The target was an adhesin from *Salipaludibacillus*, and the sequence used may have been only one domain of it. Adhesins are, broadly, proteins that bacteria use to attach to surfaces. The binder was a minibinder of 84 residues. Every structure and every verdict on binding below was computed from a modelled interface, not measured in the lab.

Target sequence: MIITNEAKDYLMKVLEENHADTIRVTDTGEGGCGPVIGITLDKPEEADIVEEINSIQVAFEKAIYYDVKKATIDVQQGDGGEELVLTGITESC

The site combined several pieces of the target. A helix contributed Y10, L11, V14, E17 and N18, and strands contributed I37 to T40 and G81 to L84. The loops between them held T28 to E30, L41, D42, D79 and G80. Greasy patches (V14, I39, L41, L84) therefore sat beside flexible glycines and a good deal of negative charge (E17, E30, D42, D79, E82, E83).

Starting binder sequence: HNYHIKVTVFIPLRAKKGRLEYRAVARVGRRRYRFRIYVDKKGNVEIYLYDKNGRFIERRRARLKKPEIKALKRLLEEFLREIN

Predicted starting complex, target first:
Amino acid sequence: MIITNEAKDYLMKVLEENHADTIRVTDTGEGGCGPVIGITLDKPEEADIVEEINSIQVAFEKAIYYDVKKATIDVQQGDGGEELVLTGITESC
Amino acid sequence: HNYHIKVTVFIPLRAKKGRLEYRAVARVGRRRYRFRIYVDKKGNVEIYLYDKNGRFIERRRARLKKPEIKALKRLLEEFLREIN
């Protein structure tokens, strides 16, 4: 997984504001055709794969680790300001 | 009344307003409720309540002075108290 410098800055602010140390990448359970990936402020679970990526502690739910291994967390400019985005996920439908 | 509330904080993707999304599951006796909650930077709160089967029950609006998990849990407990 790649975290851009812009996404690192975004995530560091969110983590600090919420007194959190780790982001968790997980399957939200909303998908019909494959995992729908969410990013949470949860602490790592026992079975998670934990990696430090661009100074961010990231806990991956093991079941989706290979689905997100080549994905990128980035920031894009939206109409309401900066938006966190996740790209490079292959939809299986 | 004892409320067992678990809250998960999502960082929304491609969200226009940059609000955090909170998802909560609450247990009140044998009943389970699901919440989706949106909090903006000004402390405005929208709460969507669902039953255990995902059926929409009610939406409420509130304000939080401090957008903390503890304060949010108190808001949800108050909401649950009013509907039971």

In the starting model, the binder's first strand and the loop after it, residues 8 to 13, covered the greasy part of the site. V9 and I11 also paired backbone to backbone with the target's L41 and I39, and R14 did the same with L84. R23 and R36, on neighbouring strands, formed salt bridges with the target's E30. In what follows, "the parent" is the best design so far, and each mutant was built on it.

## Mutant 1: F10→Y

F10 sat in the loop after the binder's first strand, with its ring against the target's T28, G38 and T40. The mutation added a hydroxyl group to that ring. It was predicted to be neutral, so the starting design stayed the parent. Y10 touched the same three residues, probably because the two side chains are both aromatic and close in size.

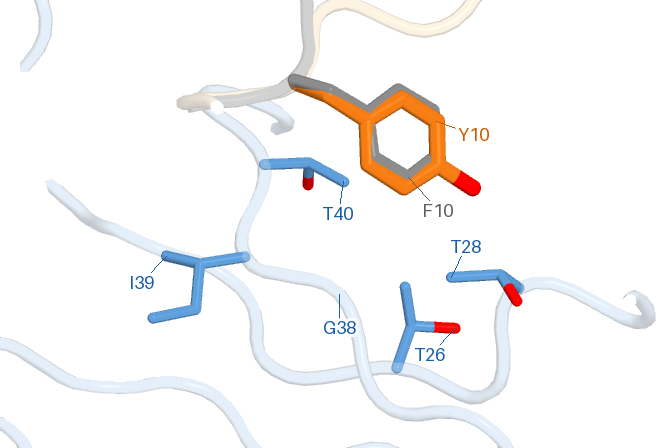
Close-up of F10→Y, with the old side chain in gray, the new one in orange and target residues including T28, G38 and T40 in blue. Throughout, dashed lines are the polar contacts of just the one model drawn; a bond that most other predictions lack is treated as absent in the text.

## Mutant 2: V9→S

V9, on the binder's first strand, paired with the target's L41 through its backbone and packed against the same residue with its side chain. Serine is smaller and polar. The mutation was predicted to be strongly deleterious, and the parent was kept. The model no longer gave a dependable placement of the binder. A likely reason is that serine offers L41 much less greasy surface than valine does.

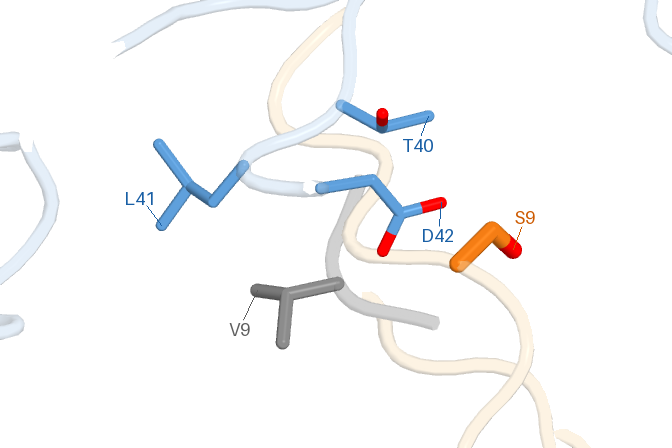
Close-up of V9→S, laid onto the parent's pose, with the target's T40, L41 and D42.

## Mutant 3: I11→A

I11 lay in the loop after the first strand. It packed on the target's V14 and L41 and made a backbone pair with I39. Alanine kept the greasy character but removed most of the bulk. The change was predicted to diminish binding, and the parent stood. No reliable pose came back, so there were no new contacts to read; the lost bulk between V14 and L41 is the probable cause.

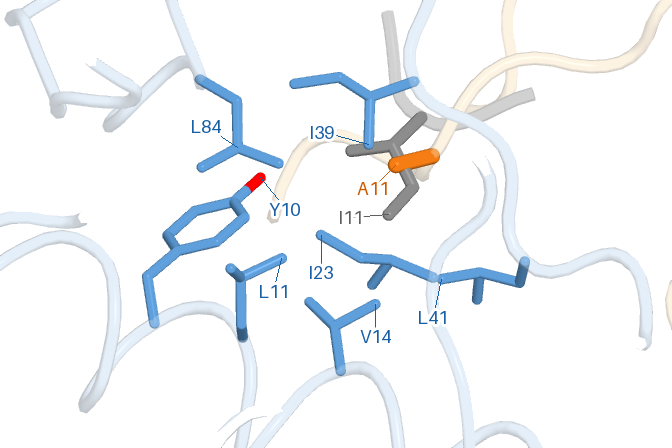
Close-up of I11→A, with target residues including V14, I39 and L41.

## Mutant 4: V9→A + K16→H + R23→L

Three positions changed at once. V9 held L41 as described above, K16 on the second strand only grazed the target's G80 and E83, and R23 on the third strand formed a salt bridge with E30. Together the mutations were predicted to diminish binding severely, and the parent was unchanged. The binder could not be placed with confidence. Losing both the bulk at 9 and the positive charge facing E30 may have contributed, but the trial could not separate the three.

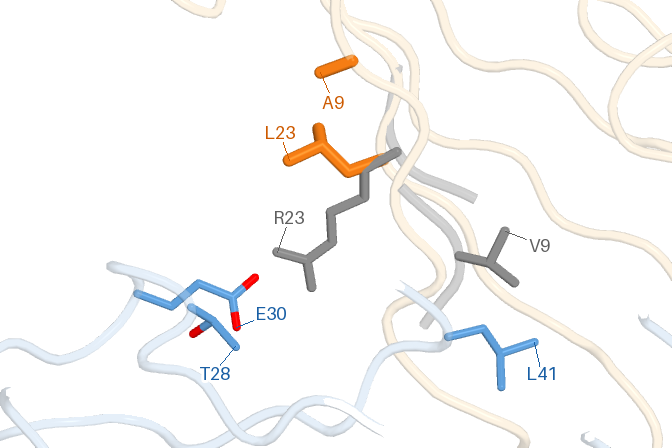
Close-up of V9→A and R23→L, laid onto the parent's pose, with the target's T28, E30 and L41.

## Mutant 5: V9→N + K16→F + G18→S

V9 changed again, this time to a polar amide. K16 became a large aromatic residue, and G18, in the loop after the second strand, gained a small side chain. Before the change, G18 had made only slight contact with the target's Y10. The prediction was again strongly deleterious, and the parent remained. The model settled on no trustworthy pose. Asparagine is a poor greasy partner for L41, which may be part of the reason, though the other two mutations cannot be excluded.

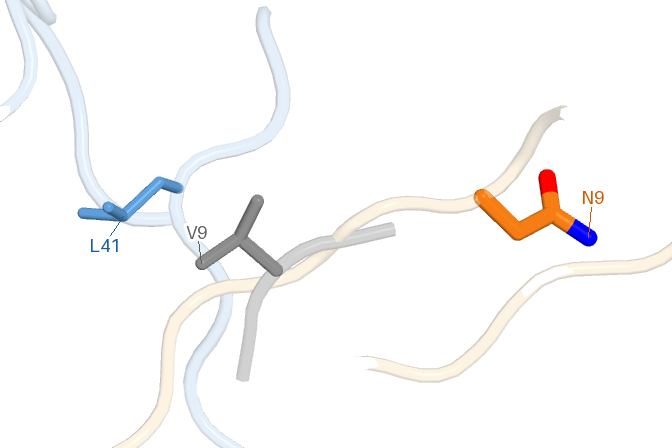
Close-up of V9→N, laid onto the parent's pose, with the target's L41.

## Mutant 6: F10→L

Here the ring against T28, G38 and T40 was replaced by a greasy side chain that is not aromatic. The mutant was predicted to be deleterious, and F10 stayed in the parent. The binder's position became uncertain. Tyrosine had been tolerated here, so the loss of the flat aromatic ring is the likelier explanation.

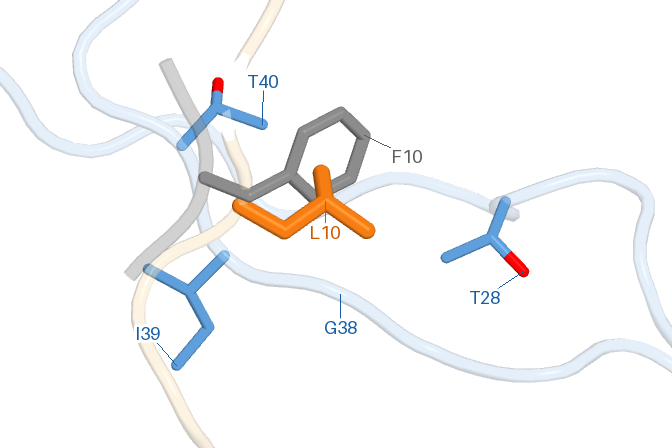
Close-up of F10→L, with the target's T28, G38, I39 and T40.

## Mutant 7: A15→S

A15, on the binder's second strand, made only light contact with the target's E83. Serine added a single hydroxyl group. The mutation was predicted to be beneficial, and A15→S became the new parent. The whole binder shifted. The backbone at S15 now hydrogen-bonded to E83, and I69, on the binder's helix, gained a backbone hydrogen bond to N18 and packed on N18 and L41. In exchange, T8 and V9 lost their listed contacts with T40 and L41. With so much moving together, the contacts do not show what the hydroxyl itself contributed.

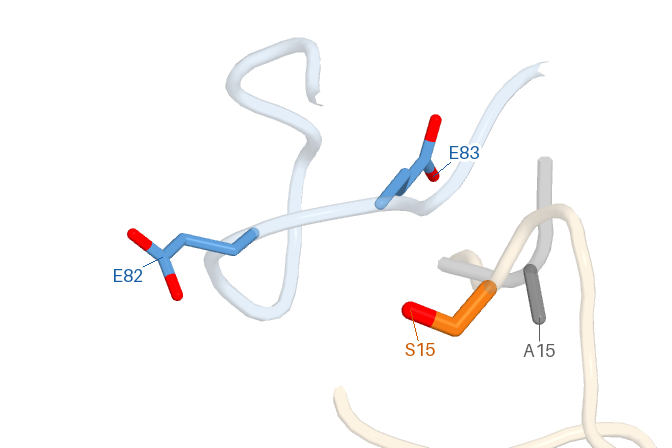
Close-up of A15→S, with the target's E82 and E83.

## Mutant 8: S15→Y

The new S15, whose backbone was bonded to E83, was replaced by a large aromatic residue. This was predicted to be deleterious, and the parent kept its serine. Y15 packed on the target's G80 and G81, and I11 picked up L84, but the backbone hydrogen bond to E83 was gone. The bulk of the ring probably did not fit alongside that bond.

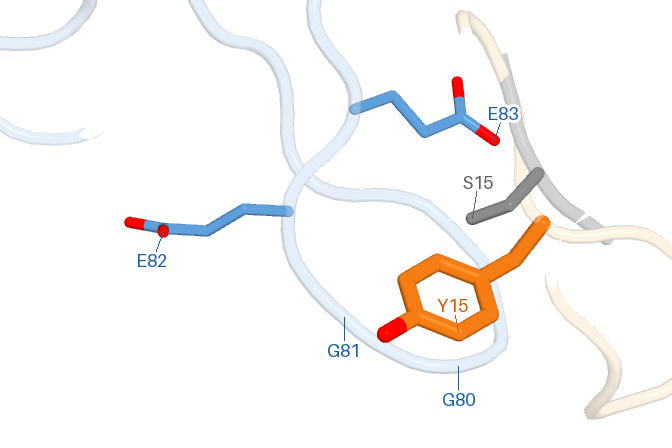
Close-up of S15→Y, with the target's G80, G81, E82 and E83.

## Mutant 9: F10→Y + L20→M + E68→N

F10 still packed on T28, G38 and T40. L20, on the third strand, had no steady contact with the target, while E68, in the loop before the helix, lay lightly against E17, N18 and H19. The combination was predicted to boost binding, and all three mutations passed into the parent. Y10 kept the old contacts, M20 packed on G81, and N68 packed on E17. Elsewhere T8 regained T40, I11 reached L84, and the side chain of S15 hydrogen-bonded to the backbone of D79. Removing a negative charge near E17 is a plausible help, but the gain belongs to the set. F10→Y alone had been neutral in the starting design.

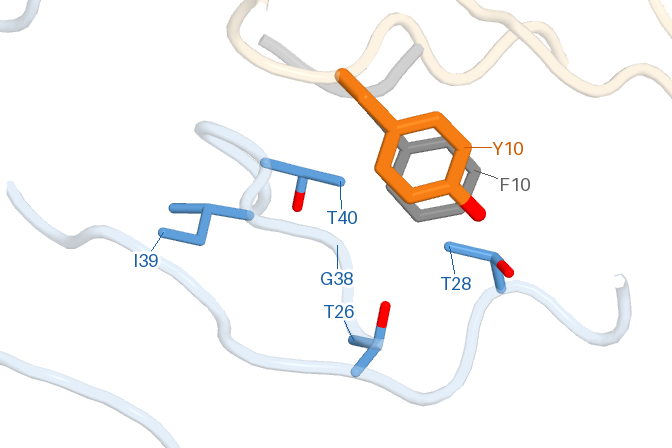
Close-up of F10→Y, with the target's T26, T28, G38, I39 and T40.

## Mutant 10: S15→E

In the parent, the side chain of S15 hydrogen-bonded to the backbone of D79 and G80 and to the side chains of D79 and E83, while its own backbone bonded to E83. Glutamate is longer and negatively charged. The swap was predicted to be highly deleterious, and serine was retained. No confident arrangement was recovered. Placing a negative charge beside D79 and E83 would be expected to cause repulsion.

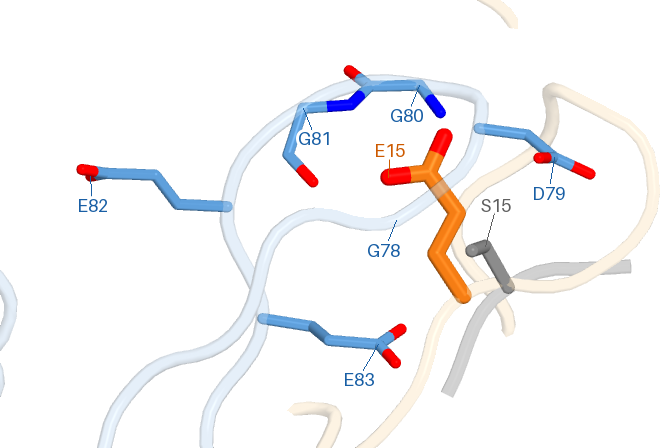
Close-up of S15→E, with target residues including D79, G80 and E83.

## Mutant 11: L13→M

L13, in the same loop as Y10 and I11, packed on the target's L84. Methionine is also greasy, but longer and unbranched. The mutation was predicted to boost binding by a large margin, and it joined the parent. M13 touched I39 as well as L84, and I11 now packed on the target's Y10, although N68 lost its contact with E17. The extra reach of methionine across the greasy patch is a reasonable explanation.

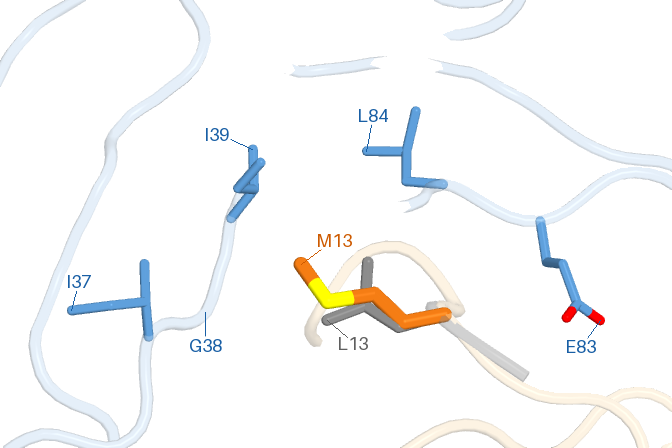
Close-up of L13→M, with target residues including I39 and L84.

## Mutant 12: Y10→F + R23→L + I69→V

The binder's Y10 packed on T28, G38 and T40, R23 held its salt bridge with E30, and I69 bonded to N18 through its backbone while packing on L41. The triple mutant was predicted to be strongly deleterious, and the parent was unchanged. Its pose could not be trusted. The lost charge pairing with E30 is one candidate, and the trimmed side chain at 69 is another; nothing here separates them.

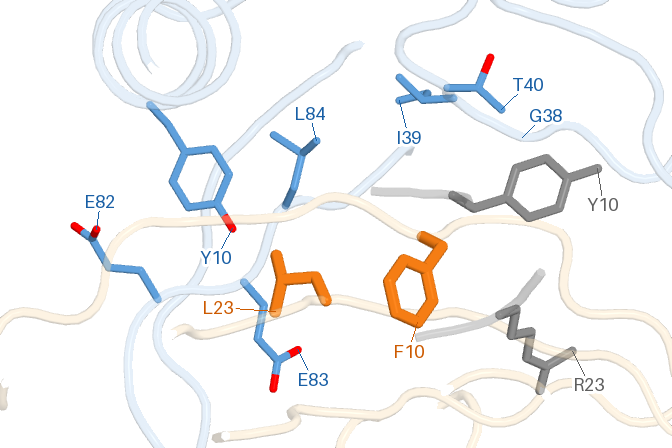
Close-up of Y10→F and R23→L, with target residues including Y10, G38, T40 and L84.

## Mutant 13: K70→E

K70, on the binder's helix, reached the target's N18 with a backbone hydrogen bond. The mutation reversed the charge of its side chain. It was predicted to be neutral, and the parent kept lysine. E70 retained the backbone bond, packed on N18 and added a hydrogen bond to H19. The side chain probably mattered little because the original contact came from the backbone.

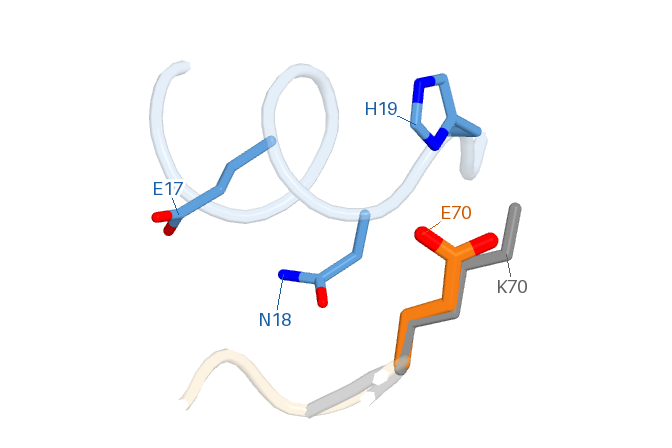
Close-up of K70→E, with the target's E17, N18 and H19.

## Mutant 14: S15→N

S15 still had its hydrogen bonds to D79, G80 and E83, and it also packed on G80. Asparagine is polar and uncharged, but larger. Even so, the change was predicted to diminish binding greatly, and S15 stayed. N15 kept only the backbone bond to E83 and packed on G78, while its side chain made none of serine's hydrogen bonds. G18 lost its backbone bond to D79, and N68 regained E17. The larger amide probably could not take serine's place in this tight spot.

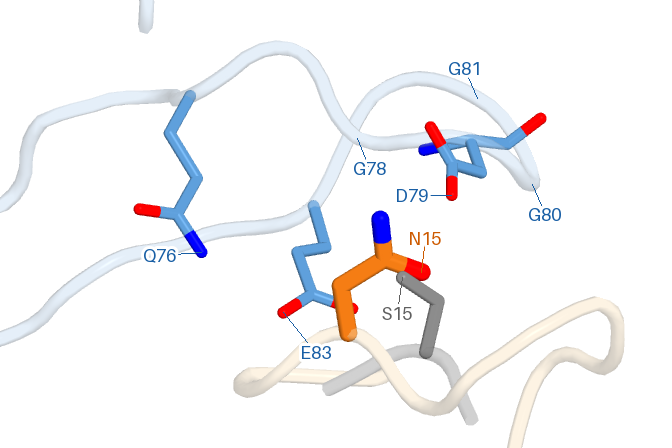
Close-up of S15→N, with target residues including G78, D79, G80 and E83.

## Mutant 15: T8→I

T8, on the first strand, packed on the target's T40 and hydrogen-bonded to D42. Isoleucine kept a similar branched shape but gave up the hydroxyl. The mutant was predicted to be severely deleterious, and threonine remained in the parent. I8 packed on T28 and T40, and the binder shifted. V9 regained its backbone pairing with L41, and the binder's Y10 bonded to T28 and E30 but left T40. I11 lost the target's Y10, and P12 lost its backbone pairing with L84. A likely trigger is that isoleucine's side chain cannot hydrogen-bond to D42.

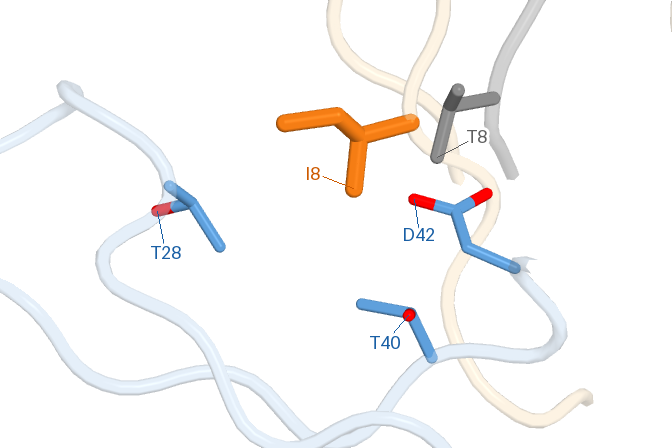
Close-up of T8→I, with the target's T28, T40 and D42.

## Mutant 16: Y10→E + P12→R + I69→A

This mutant replaced the ring at 10 with an acid and put a long, positively charged side chain at 12, where P12 paired with the backbone of L84. It also cut I69, which packed on L41, down to alanine. It was predicted to be strongly deleterious, and the parent stood. No firm pose emerged. Losing the aromatic ring fits the earlier result with leucine, but the blame cannot be divided among the three.

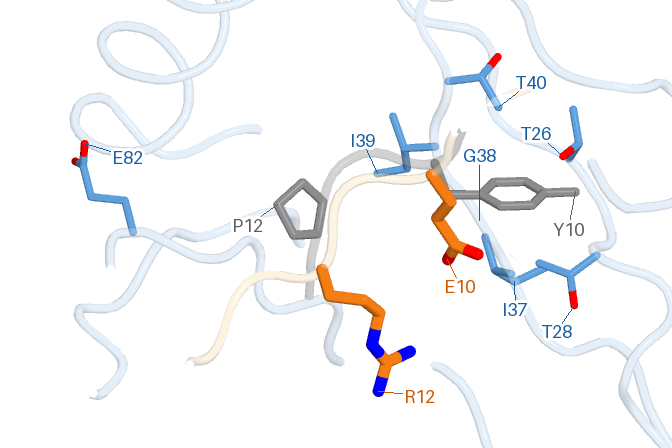
Close-up of Y10→E and P12→R, laid onto the parent's pose, with target residues including T28, G38, T40 and E82.

## Mutant 17: I11→K

By now I11 packed on the target's Y10, I39, L41 and L84, and also paired with the backbone of I39. Lysine is long enough to fill space but carries a positive charge. The mutation was predicted to be highly deleterious, and the parent kept isoleucine. The model lost its confident placement. A charge buried among greasy residues is the probable problem.

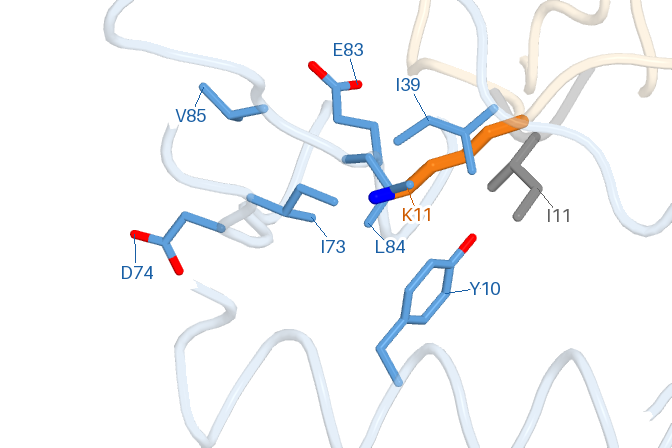
Close-up of I11→K, laid onto the parent's pose, with target residues including Y10, I39 and L84.

## The best design

The best design was the parent that had stood since L13→M. It differed from the start by F10→Y, L13→M, A15→S, L20→M and E68→N, and was predicted to bind far better than the starting design.

Final binder sequence: HNYHIKVTVYIPMRSKKGRMEYRAVARVGRRRYRFRIYVDKKGNVEIYLYDKNGRFIERRRARLKKPNIKALKRLLEEFLREIN

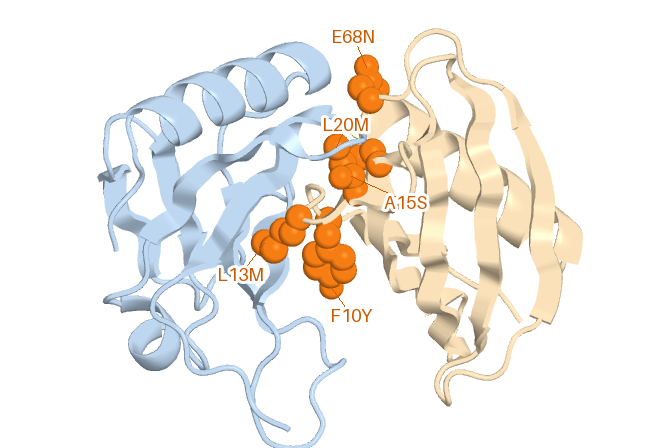
The whole final complex, with the target in pale blue, the binder in pale orange and the side chains that differ from the start as orange spheres.

## What this target wants from a binder

The predictions favored a greasy, well-fitted loop at positions 10 to 13. Position 10 wanted an aromatic ring against T28, G38 and T40: phenylalanine and tyrosine were equivalent in the one direct comparison, and leucine was worse. Position 11 wanted a bulky aliphatic side chain among Y10, I39, L41 and L84, since alanine weakened the prediction and lysine did so severely. At 13, methionine was favored over leucine.

Position 15 called for something small with a hydroxyl group. Serine suited the strand and loop around D79, G80 and E83, whereas tyrosine, asparagine and glutamate were all predicted to be worse. Position 8 favored threonine, which could both pack on T40 and bond to D42. Valine was the safer choice at 9, although the final model listed no contact for it and only serine was tested there alone.

Positive charge facing E30, from R23 and R34 in the final model, made chemical sense, but R23 was lost only alongside other mutations. The same doubt applies to I69 against L41, and to the separate merits of M20 and N68. Position 70 tolerated either charge. The clearest things to avoid were a charge in the greasy patch and a bulky or acidic side chain at 15.